The binder, an antibody Fv, covered a largely helical face of the acyl carrier protein from Betaproteobacteria bacterium, where a hydrophobic patch lay between acidic side chains and a neighbouring loop. No measurements support the structures or binding outcomes here; all were computed.

Target sequence: MDTLTTVQQLIAAEAELKPEDLAPGRPLEELGVDSLSVLMVAFKIEDTFGVKMPEDRVPLRTLQDIADLVDRLVAEQSANRSSTK

Starting Fv: VH: DVQLQESGPSLVKPSQTLSLTCSVTGDSVTSNLWSWIRKFPGNRLEYMGYVEYDGSTKYNPSLKSRISITRDTSKNQYYLDLNSVTTEDTATYYCANQPGRYWGQGTLVTVSA VL: DIVLTQSPATLSVTPGNSVSLSCRASQSVRFALHWYQQKSHESPRLLIKAATSRASGIPSRFSGSGSGTDFTLSINSVETEDFGMYFCQQLRISPLTFGGGTKLEIK

Computed backbone of the complex, before any changes:
């Protein structure tokens, strides 16, 4: 399952919405997803994808923004994680 | 490096307004979800409310008629005003961000005649 | 309001041993639960985010598990620096609420 679909399912579950109702380019607050829900999903993504999400703020507005960030972090932190310690 | 520090009076009389300041360094007061939390005697924690990126606020419904959270971008500070206090408002007050990563040191406020 | 019941209220442990702290919610909060540590004269420190995700800088001996109504914070091989208070917080249903805490103390 690709990143966008996985993130869509996580947000839909947290917000109690159908995944198909989460248009990737629309601001999440227009779709009824508040900042707390986004924050909780961002932290759940850490377990799902094995990455560390930013912890200082969560200014992510769309589903596509979140998926793009996750893809970048998977690429960057997987390479760096192999040499942790 | 983000640091938060609470400031304000340590003693407030019943029926007055409790006013606290949180000074933020290392981040902008408009770039995070900034909150107030208090810890009562006996270790009970209560989430009071927070201010969103656009300046709108979310308050604990039990405090909604008495609480105001505001911010000042020129001073990089945000504020708590709690109206009509009673002795039951005696607590240690913390400022923090919503992810819970950054906390101030806490300030004890006693409400006593 | 969602009540978070933490047990035990006090947990005595010899350093080097492992412990589990419980947090039970009065209704489901799915995964929207944080764990904090608060030592004497310090501010709360975020340990675990969203039930299972360790915060940056938190040693791997700390782990979180659970979802829905039952949550556990586990500390493998407790160190002397780990003694203090532990709180859970739910972030799913307004108003946001905290548990009553568990005191971890030396046996």
């Amino acid at each position: 399952m690709d990143t966008l679909t996985t993130v869509q399912q996580l947000i839909a579950a947290e917000a109690e919405l159908k995944p198909e109702d989460l248009a990737p380019g629309r601001p999440l607050e227009e779709l009824g997803v508040d900042s707390l829900s986004v924050l909780m999903v961002a932290f759940k993504i850490e377990d799902t994808f094995g990455v560390k999400m930013p912890e200082d703020r969560v200014p992510l507005r769309t589903l596509q923004d979140i998926a793009d960030l996750v893809d970048r972090l998977v690429a960057e932190q997987s390479a760096n994680r192999s040499s942790t310690k | 490096d983000v640091q938060l520090q609470e400031s304000g009076p340590s003693l407030v009389k019943p029926s007055q307004t409790l006013s606290l300041t949180c000074s933020v360094t290392g981040d902008s007061v408009t770039s995070n979800l900034w909150s107030w939390i208090r810890k009562f005697p006996g270790n009970r924690l209560e989430y009071m409310g927070y201010v969103e990126y656009d300046g709108s606020t979310k308050y604990n419904p039990s405090l909604k008629s008495r609480i105001s959270i505001t911010r000042d971008t020129s001073k990089n500070q945000y504020y708590l005003d709690l109206n009509s206090v009673t002795t039951e408002d005696t607590a240690t007050y913390y400022c923090a961000n919503q992810p819970g990563r950054y906390w101030g040191q806490g300030t004890l406020v006693t409400v006593s005649a | 309001d969602i009540v978070l019941t933490q047990s035990p209220a006090t947990l005595s442990v010899t350093p080097g041993n492992s412990v589990s702290l419980s947090c039970r919610a009065s209704q489901s909060v799915r995964f929207a639960l944080h764990w904090y540590q608060q030592k004497s004269h310090e501010s709360p420190r975020l340990l675990i985010k969203a039930a299972t995700s360790r915060a940056s800088g938190i040693p791997s001996r700390f782990s979180g598990s659970g979802s829905g109504t039952d949550f556990t914070l586990s500390i493998n091989s407790v160190e002397t620096e780990d003694f203090g208070m532990y709180f859970c917080q739910q972030l799913r249903i307004s108003p946001l609420t905290f548990g009553g805490g568990t005191k971890l103390e030396i046996k």

Binder residues carry H: for the heavy chain or L: for the light, and unprefixed residues belong to the target. Numbering is sequential along each chain. At the start, the light chain lay over Met40 and Phe43, while the heavy chain reached from Ser35 and Leu39 to the loop around Asp56.

## Candidate 1: H:L33I

In the H:L33I variant, the predicted bond with the target was stronger than in the starting design. This CDR-H1 leucine had rested against Ser35, whereas isoleucine met Val58. H:Pro99 also reached Val58 and H:Gln98 gained a hydrogen bond to Ser35, although L:His34 lost Met40. Branching nearer the backbone may have fitted the target loop better. This became the current lead.

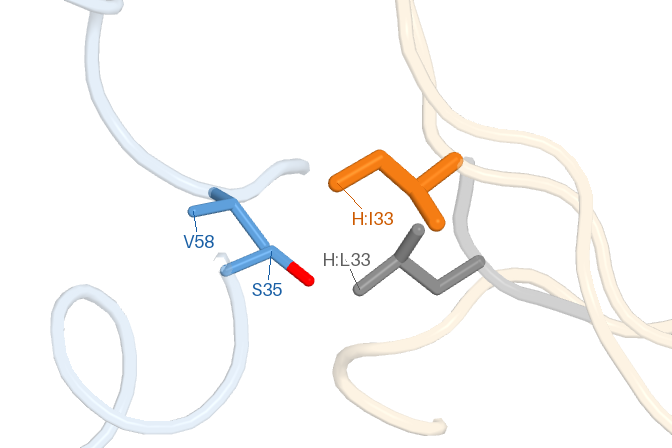
H:L33I beside Ser35 and Val58, with the old side chain gray, the new one orange and target residues blue. Each close-up shows one of several predicted models, with close polar atoms joined by dashes; only those that persist from model to model count as bonds in the text.

## Candidate 2: L:S53R

The L:S53R variant was predicted to bind far less strongly than the current lead. The CDR-L2 serine had hydrogen-bonded to Glu46. With arginine, the complex could not be modelled reliably, so no new contacts could explain the drop. The swap was set aside.

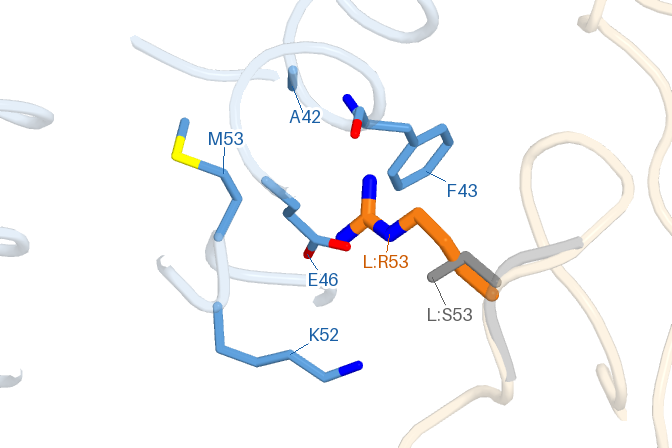
L:S53R laid onto the earlier design's pose, near Phe43, Glu46 and Lys52.

## Candidate 3: H:E52D

The H:E52D swap reduced predicted affinity. Aspartate preserved the hydrogen bond from CDR-H2 to Ser35, but H:Gln98 lost its own, H:Ile33 left Val58, and the H:Ser31 backbone released Arg57. The shorter side chain perhaps held Ser35 at its neighbours' expense, and gains at Leu36, Phe43 and Ala13 apparently did not compensate. Glutamate stayed.

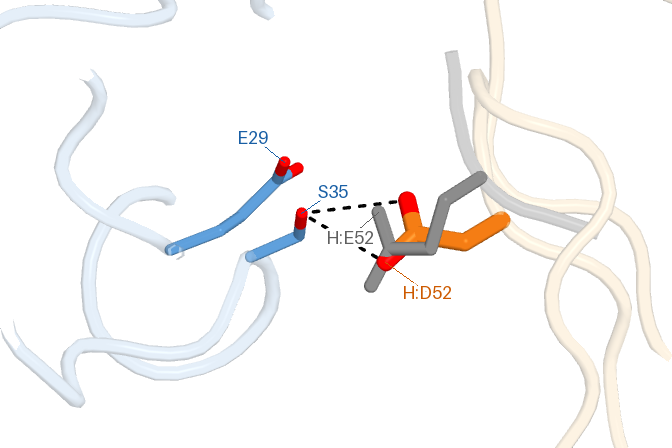
H:E52D with Glu29 and Ser35.

## Candidate 4: H:Y50N

Here H:Y50N kept modelled binding about steady. The CDR-H2 tyrosine had only grazed Ser35 and Leu36, and asparagine made no lasting contact, so there seemed little to lose. The current lead was unchanged.

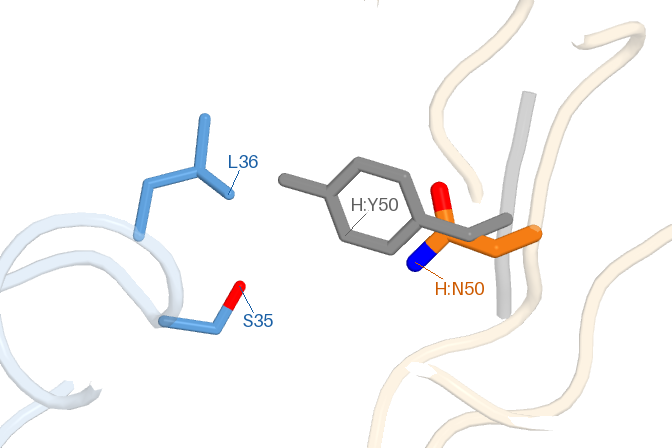
H:Y50N with Ser35 and Leu36.

## Candidate 5: L:A50W

Introduced into the current lead, L:A50W severely impaired predicted binding. The CDR-L2 alanine had sat against Phe43. An indole may have been too bulky for that space, though the variant gave no trustworthy pose in which to check. Alanine was retained.

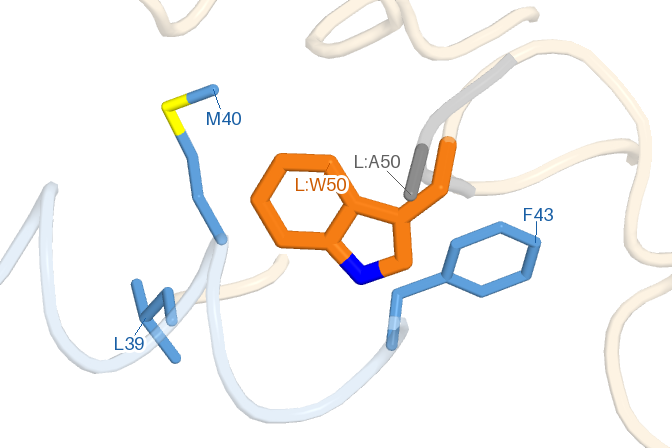
L:A50W with Leu39, Met40 and Phe43.

## Candidate 6: H:S31P/L:F31N

In the H:S31P/L:F31N variant, the computed bond with the target was far weaker than in the current lead. H:Ser31 had made a backbone hydrogen bond to Arg57, which proline, rigid and lacking an amide hydrogen, did not keep. L:Phe31 had lain against Met40 and Lys44, which the smaller, polar asparagine scarcely reached.

The binder shifted, and CDR-H1 lost further contacts with Asp56, Arg57 and Val58, while L:Arg30 gained a salt bridge to Glu16. The harm could not be assigned to either swap alone, and neither was kept.

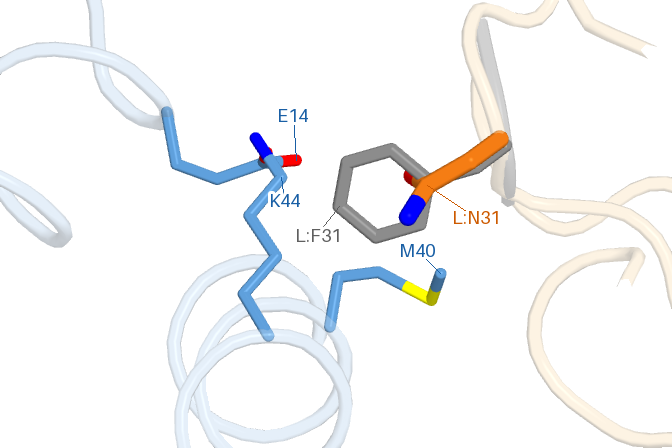
L:F31N with Glu14, Met40 and Lys44.

## Candidate 7: H:P99V/H:R101L

The H:P99V/H:R101L variant was expected to bind more strongly. In CDR-H3, valine kept proline's contacts with Leu39 and Arg57 and exchanged Val58 for Asp56. H:Arg101 had only brushed Glu55, whereas leucine settled against Glu55 and Asp56. H:Tyr102 gained a hydrogen bond to Asp56, and L:Lys49 lost its salt bridge to Glu46.

Close fit may have mattered more than opposite charge at this part of the loop, though the two swaps were not separated. Both entered the current lead.

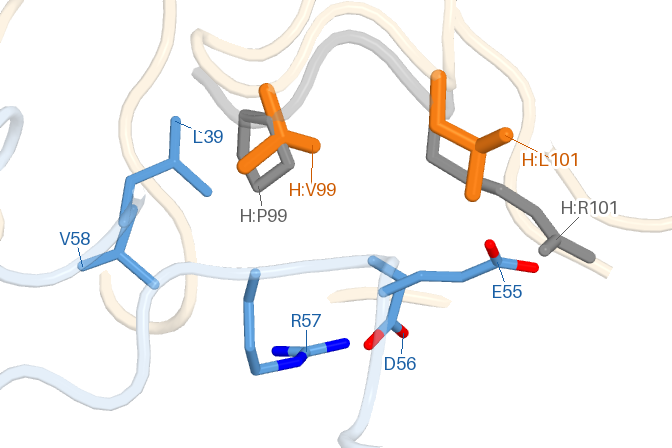
H:P99V/H:R101L with Leu39 and the loop from Glu55 to Val58.

## Candidate 8: H:Y102N

The H:Y102N swap reduced computed affinity. Tyrosine had both leaned on Asp56 and hydrogen-bonded to it, while asparagine merely skimmed Glu55. The binder moved, gaining some packing elsewhere but losing the polar links from CDR-H1 to Asp56 and Arg57. The tyrosine seemed to help position the heavy chain on the loop, and it stayed.

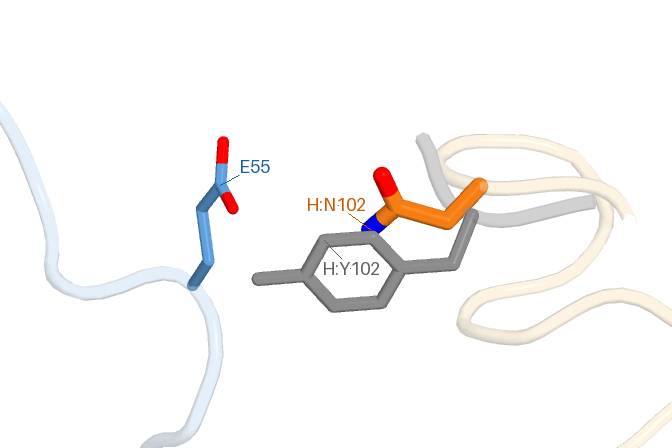
H:Y102N near Glu55, with the old binder laid onto the new pose.

## Candidate 9: L:S53R

Here L:S53R raised predicted binding. Serine by now hardly reached Glu46. Arginine formed salt bridges with Glu46 and Asp47, lay along Phe43 and hydrogen-bonded to its backbone, as suits a long side chain with a charged tip.

The same swap had fared far worse in candidate 2, and only the CDR-H3 pair had been adopted since. Possibly the release of Glu46 by L:Lys49 had left that acid available. Arginine joined the current lead.

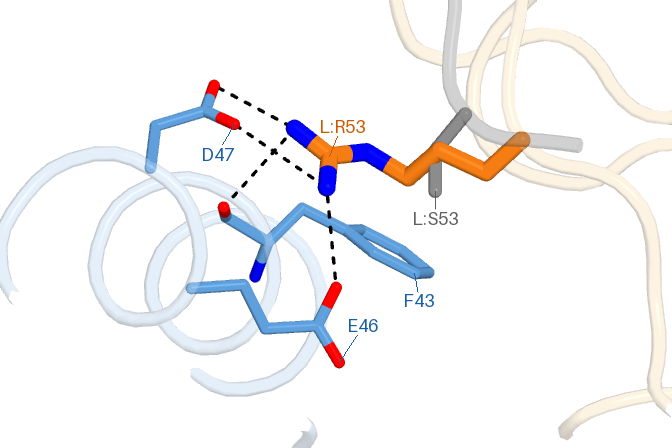
L:S53R with Phe43, Glu46 and Asp47.

## Candidate 10: L:A55R

Placed in the current lead, L:A55R did not appreciably alter modelled binding. Alanine and arginine alike made only glancing contact with Glu55, and no salt bridge formed. Elsewhere, L:His34 gained packing against Phe43 while H:Tyr53 lost its packing against Val58. The swap was not carried forward.

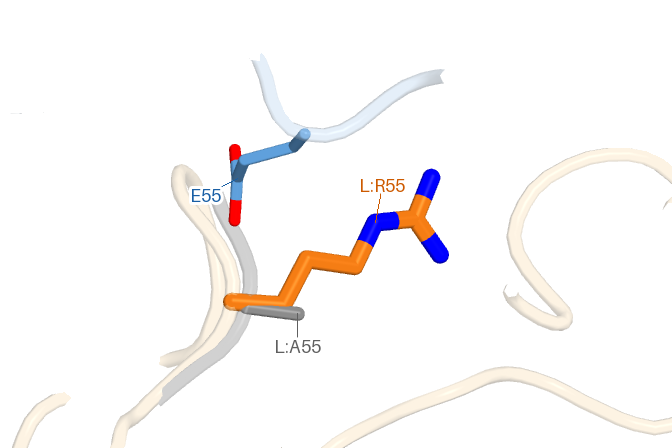
L:A55R with Glu55.

## Candidate 11: H:Y50W

In the H:Y50W variant, the predicted bond was about as strong as in the current lead. The larger ring rested on Leu36, which tyrosine had only brushed, but this contact apparently added little. Tyrosine remained.

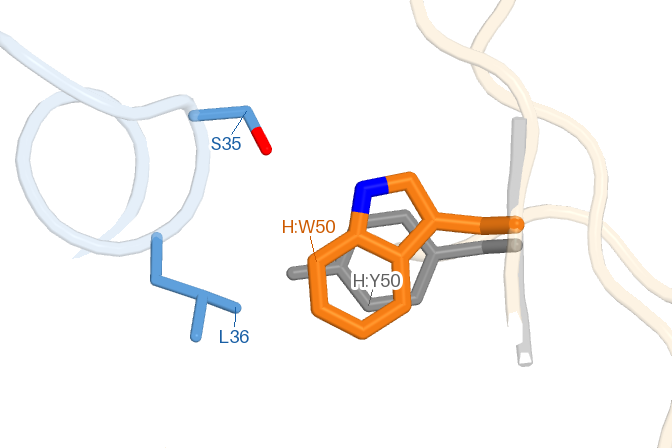
H:Y50W with Ser35 and Leu36.

## Candidate 12: H:V99T/H:L101R

The H:V99T/H:L101R variant was predicted to bind much less strongly. Threonine kept valine's packing against Leu39 and Asp56 and added a hydrogen bond to Asp56, but lost Arg57. Arginine traded leucine's contact with Asp56 for a salt bridge to Glu55.

Other contacts appeared, including a hydrogen bond from H:Asn97 to Asp56, yet H:Asp27 and H:Ser31 let go of Arg57 and H:Ile33 left Val58. The new polar links seemingly could not repay a looser hold on the loop. The pair was dropped, with each swap's share unresolved.

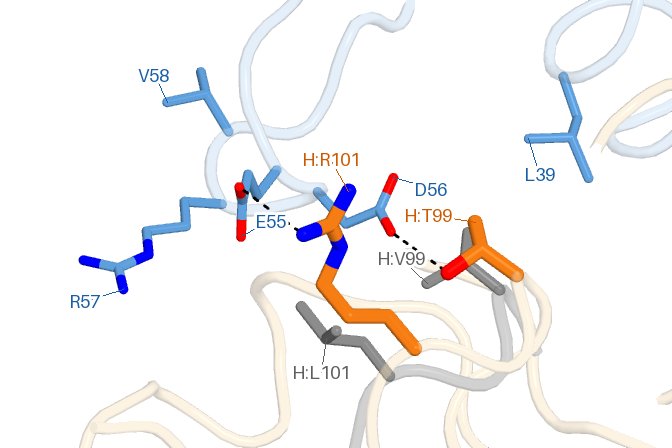
H:V99T/H:L101R with Leu39, Glu55, Asp56, Arg57 and Val58.

## Candidate 13: H:Y50D

The H:Y50D swap was roughly neutral for predicted affinity. Aspartate gave up tyrosine's faint contact with Ser35 and Leu36 and was not kept. With asparagine and tryptophan also tolerated, this position appeared peripheral.

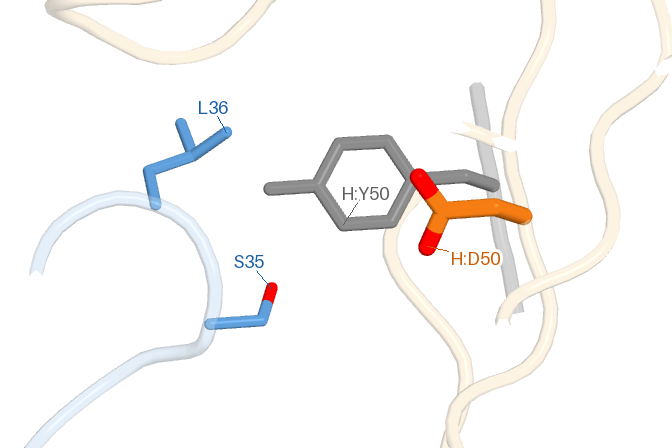
H:Y50D with Ser35 and Leu36.

## Candidate 14: H:T57P

Here H:T57P left computed binding about level. Neither threonine nor proline touched the target consistently from this CDR-H2 position, which probably explained the result. The current lead stood.

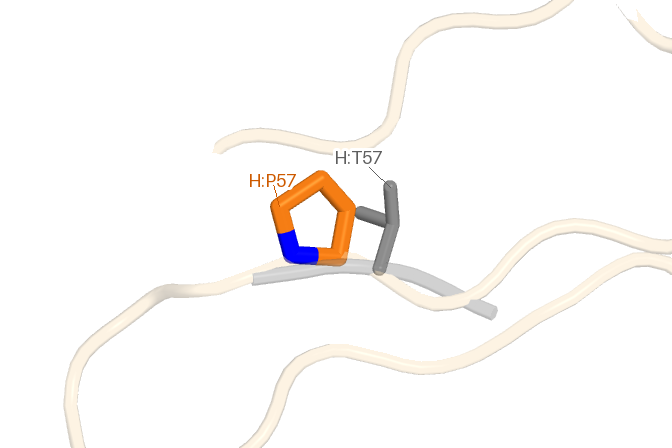
H:T57P, with no target residue close enough to draw.

## Candidate 15: H:Y53N

Swapped into the current lead, H:Y53N left predicted binding essentially unaltered. Tyrosine had rested on Val58 and Leu60 and hydrogen-bonded to the Val58 backbone, while asparagine found no stable partner. The contacts did not explain why this loss cost so little. Tyrosine was kept.

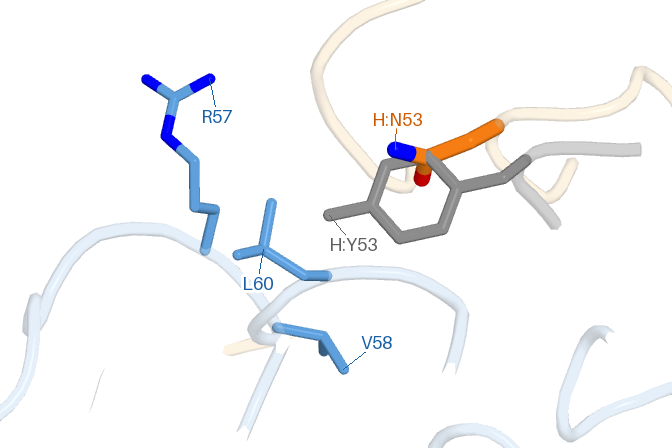
H:Y53N with Arg57, Val58 and Leu60.

## The final design

The best design was candidate 9, carrying H:L33I/H:P99V/H:R101L/L:S53R. It was predicted to bind far more strongly than the start, with moderate confidence in the modelled interface.

Final Fv: VH: DVQLQESGPSLVKPSQTLSLTCSVTGDSVTSNIWSWIRKFPGNRLEYMGYVEYDGSTKYNPSLKSRISITRDTSKNQYYLDLNSVTTEDTATYYCANQVGLYWGQGTLVTVSA VL: DIVLTQSPATLSVTPGNSVSLSCRASQSVRFALHWYQQKSHESPRLLIKAATRRASGIPSRFSGSGSGTDFTLSINSVETEDFGMYFCQQLRISPLTFGGGTKLEIK

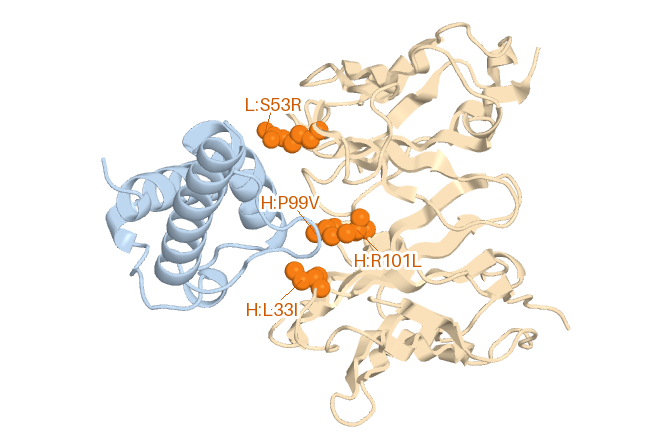
The whole final complex, with the target pale blue, the binder pale orange and side chains that differ from the start as orange spheres.

## What the target wanted

The predictions favored a close heavy-chain fit along the loop from Glu55 to Val58. That meant branched hydrophobic side chains, H:Ile33 and the H:Val99/H:Leu101 pair, with the ring and hydrogen bond of H:Tyr102 at Asp56. Beside Ser35, the longer H:Glu52 was preferred to aspartate. Every weaker candidate with a usable pose had lost CDR-H1 contacts with Arg57, suggesting that H:Asp27 and the H:Ser31 backbone were worth preserving.

On the helical face, the models favored small L:Ala50 against Phe43 and probably aromatic L:Phe31 over Met40, though the latter was never changed alone. Long, positive L:Arg53 suited Glu46 and Asp47, but only with the CDR-H3 pair in place.

Swaps at H:Tyr50, H:Tyr53, H:Thr57 and L:Ala55 made little predicted difference. The changes to avoid were bulk at L:Ala50, shorter side chains at H:Glu52 or H:Tyr102, and new polar contacts that came at the cost of the hold on Arg57 and Val58.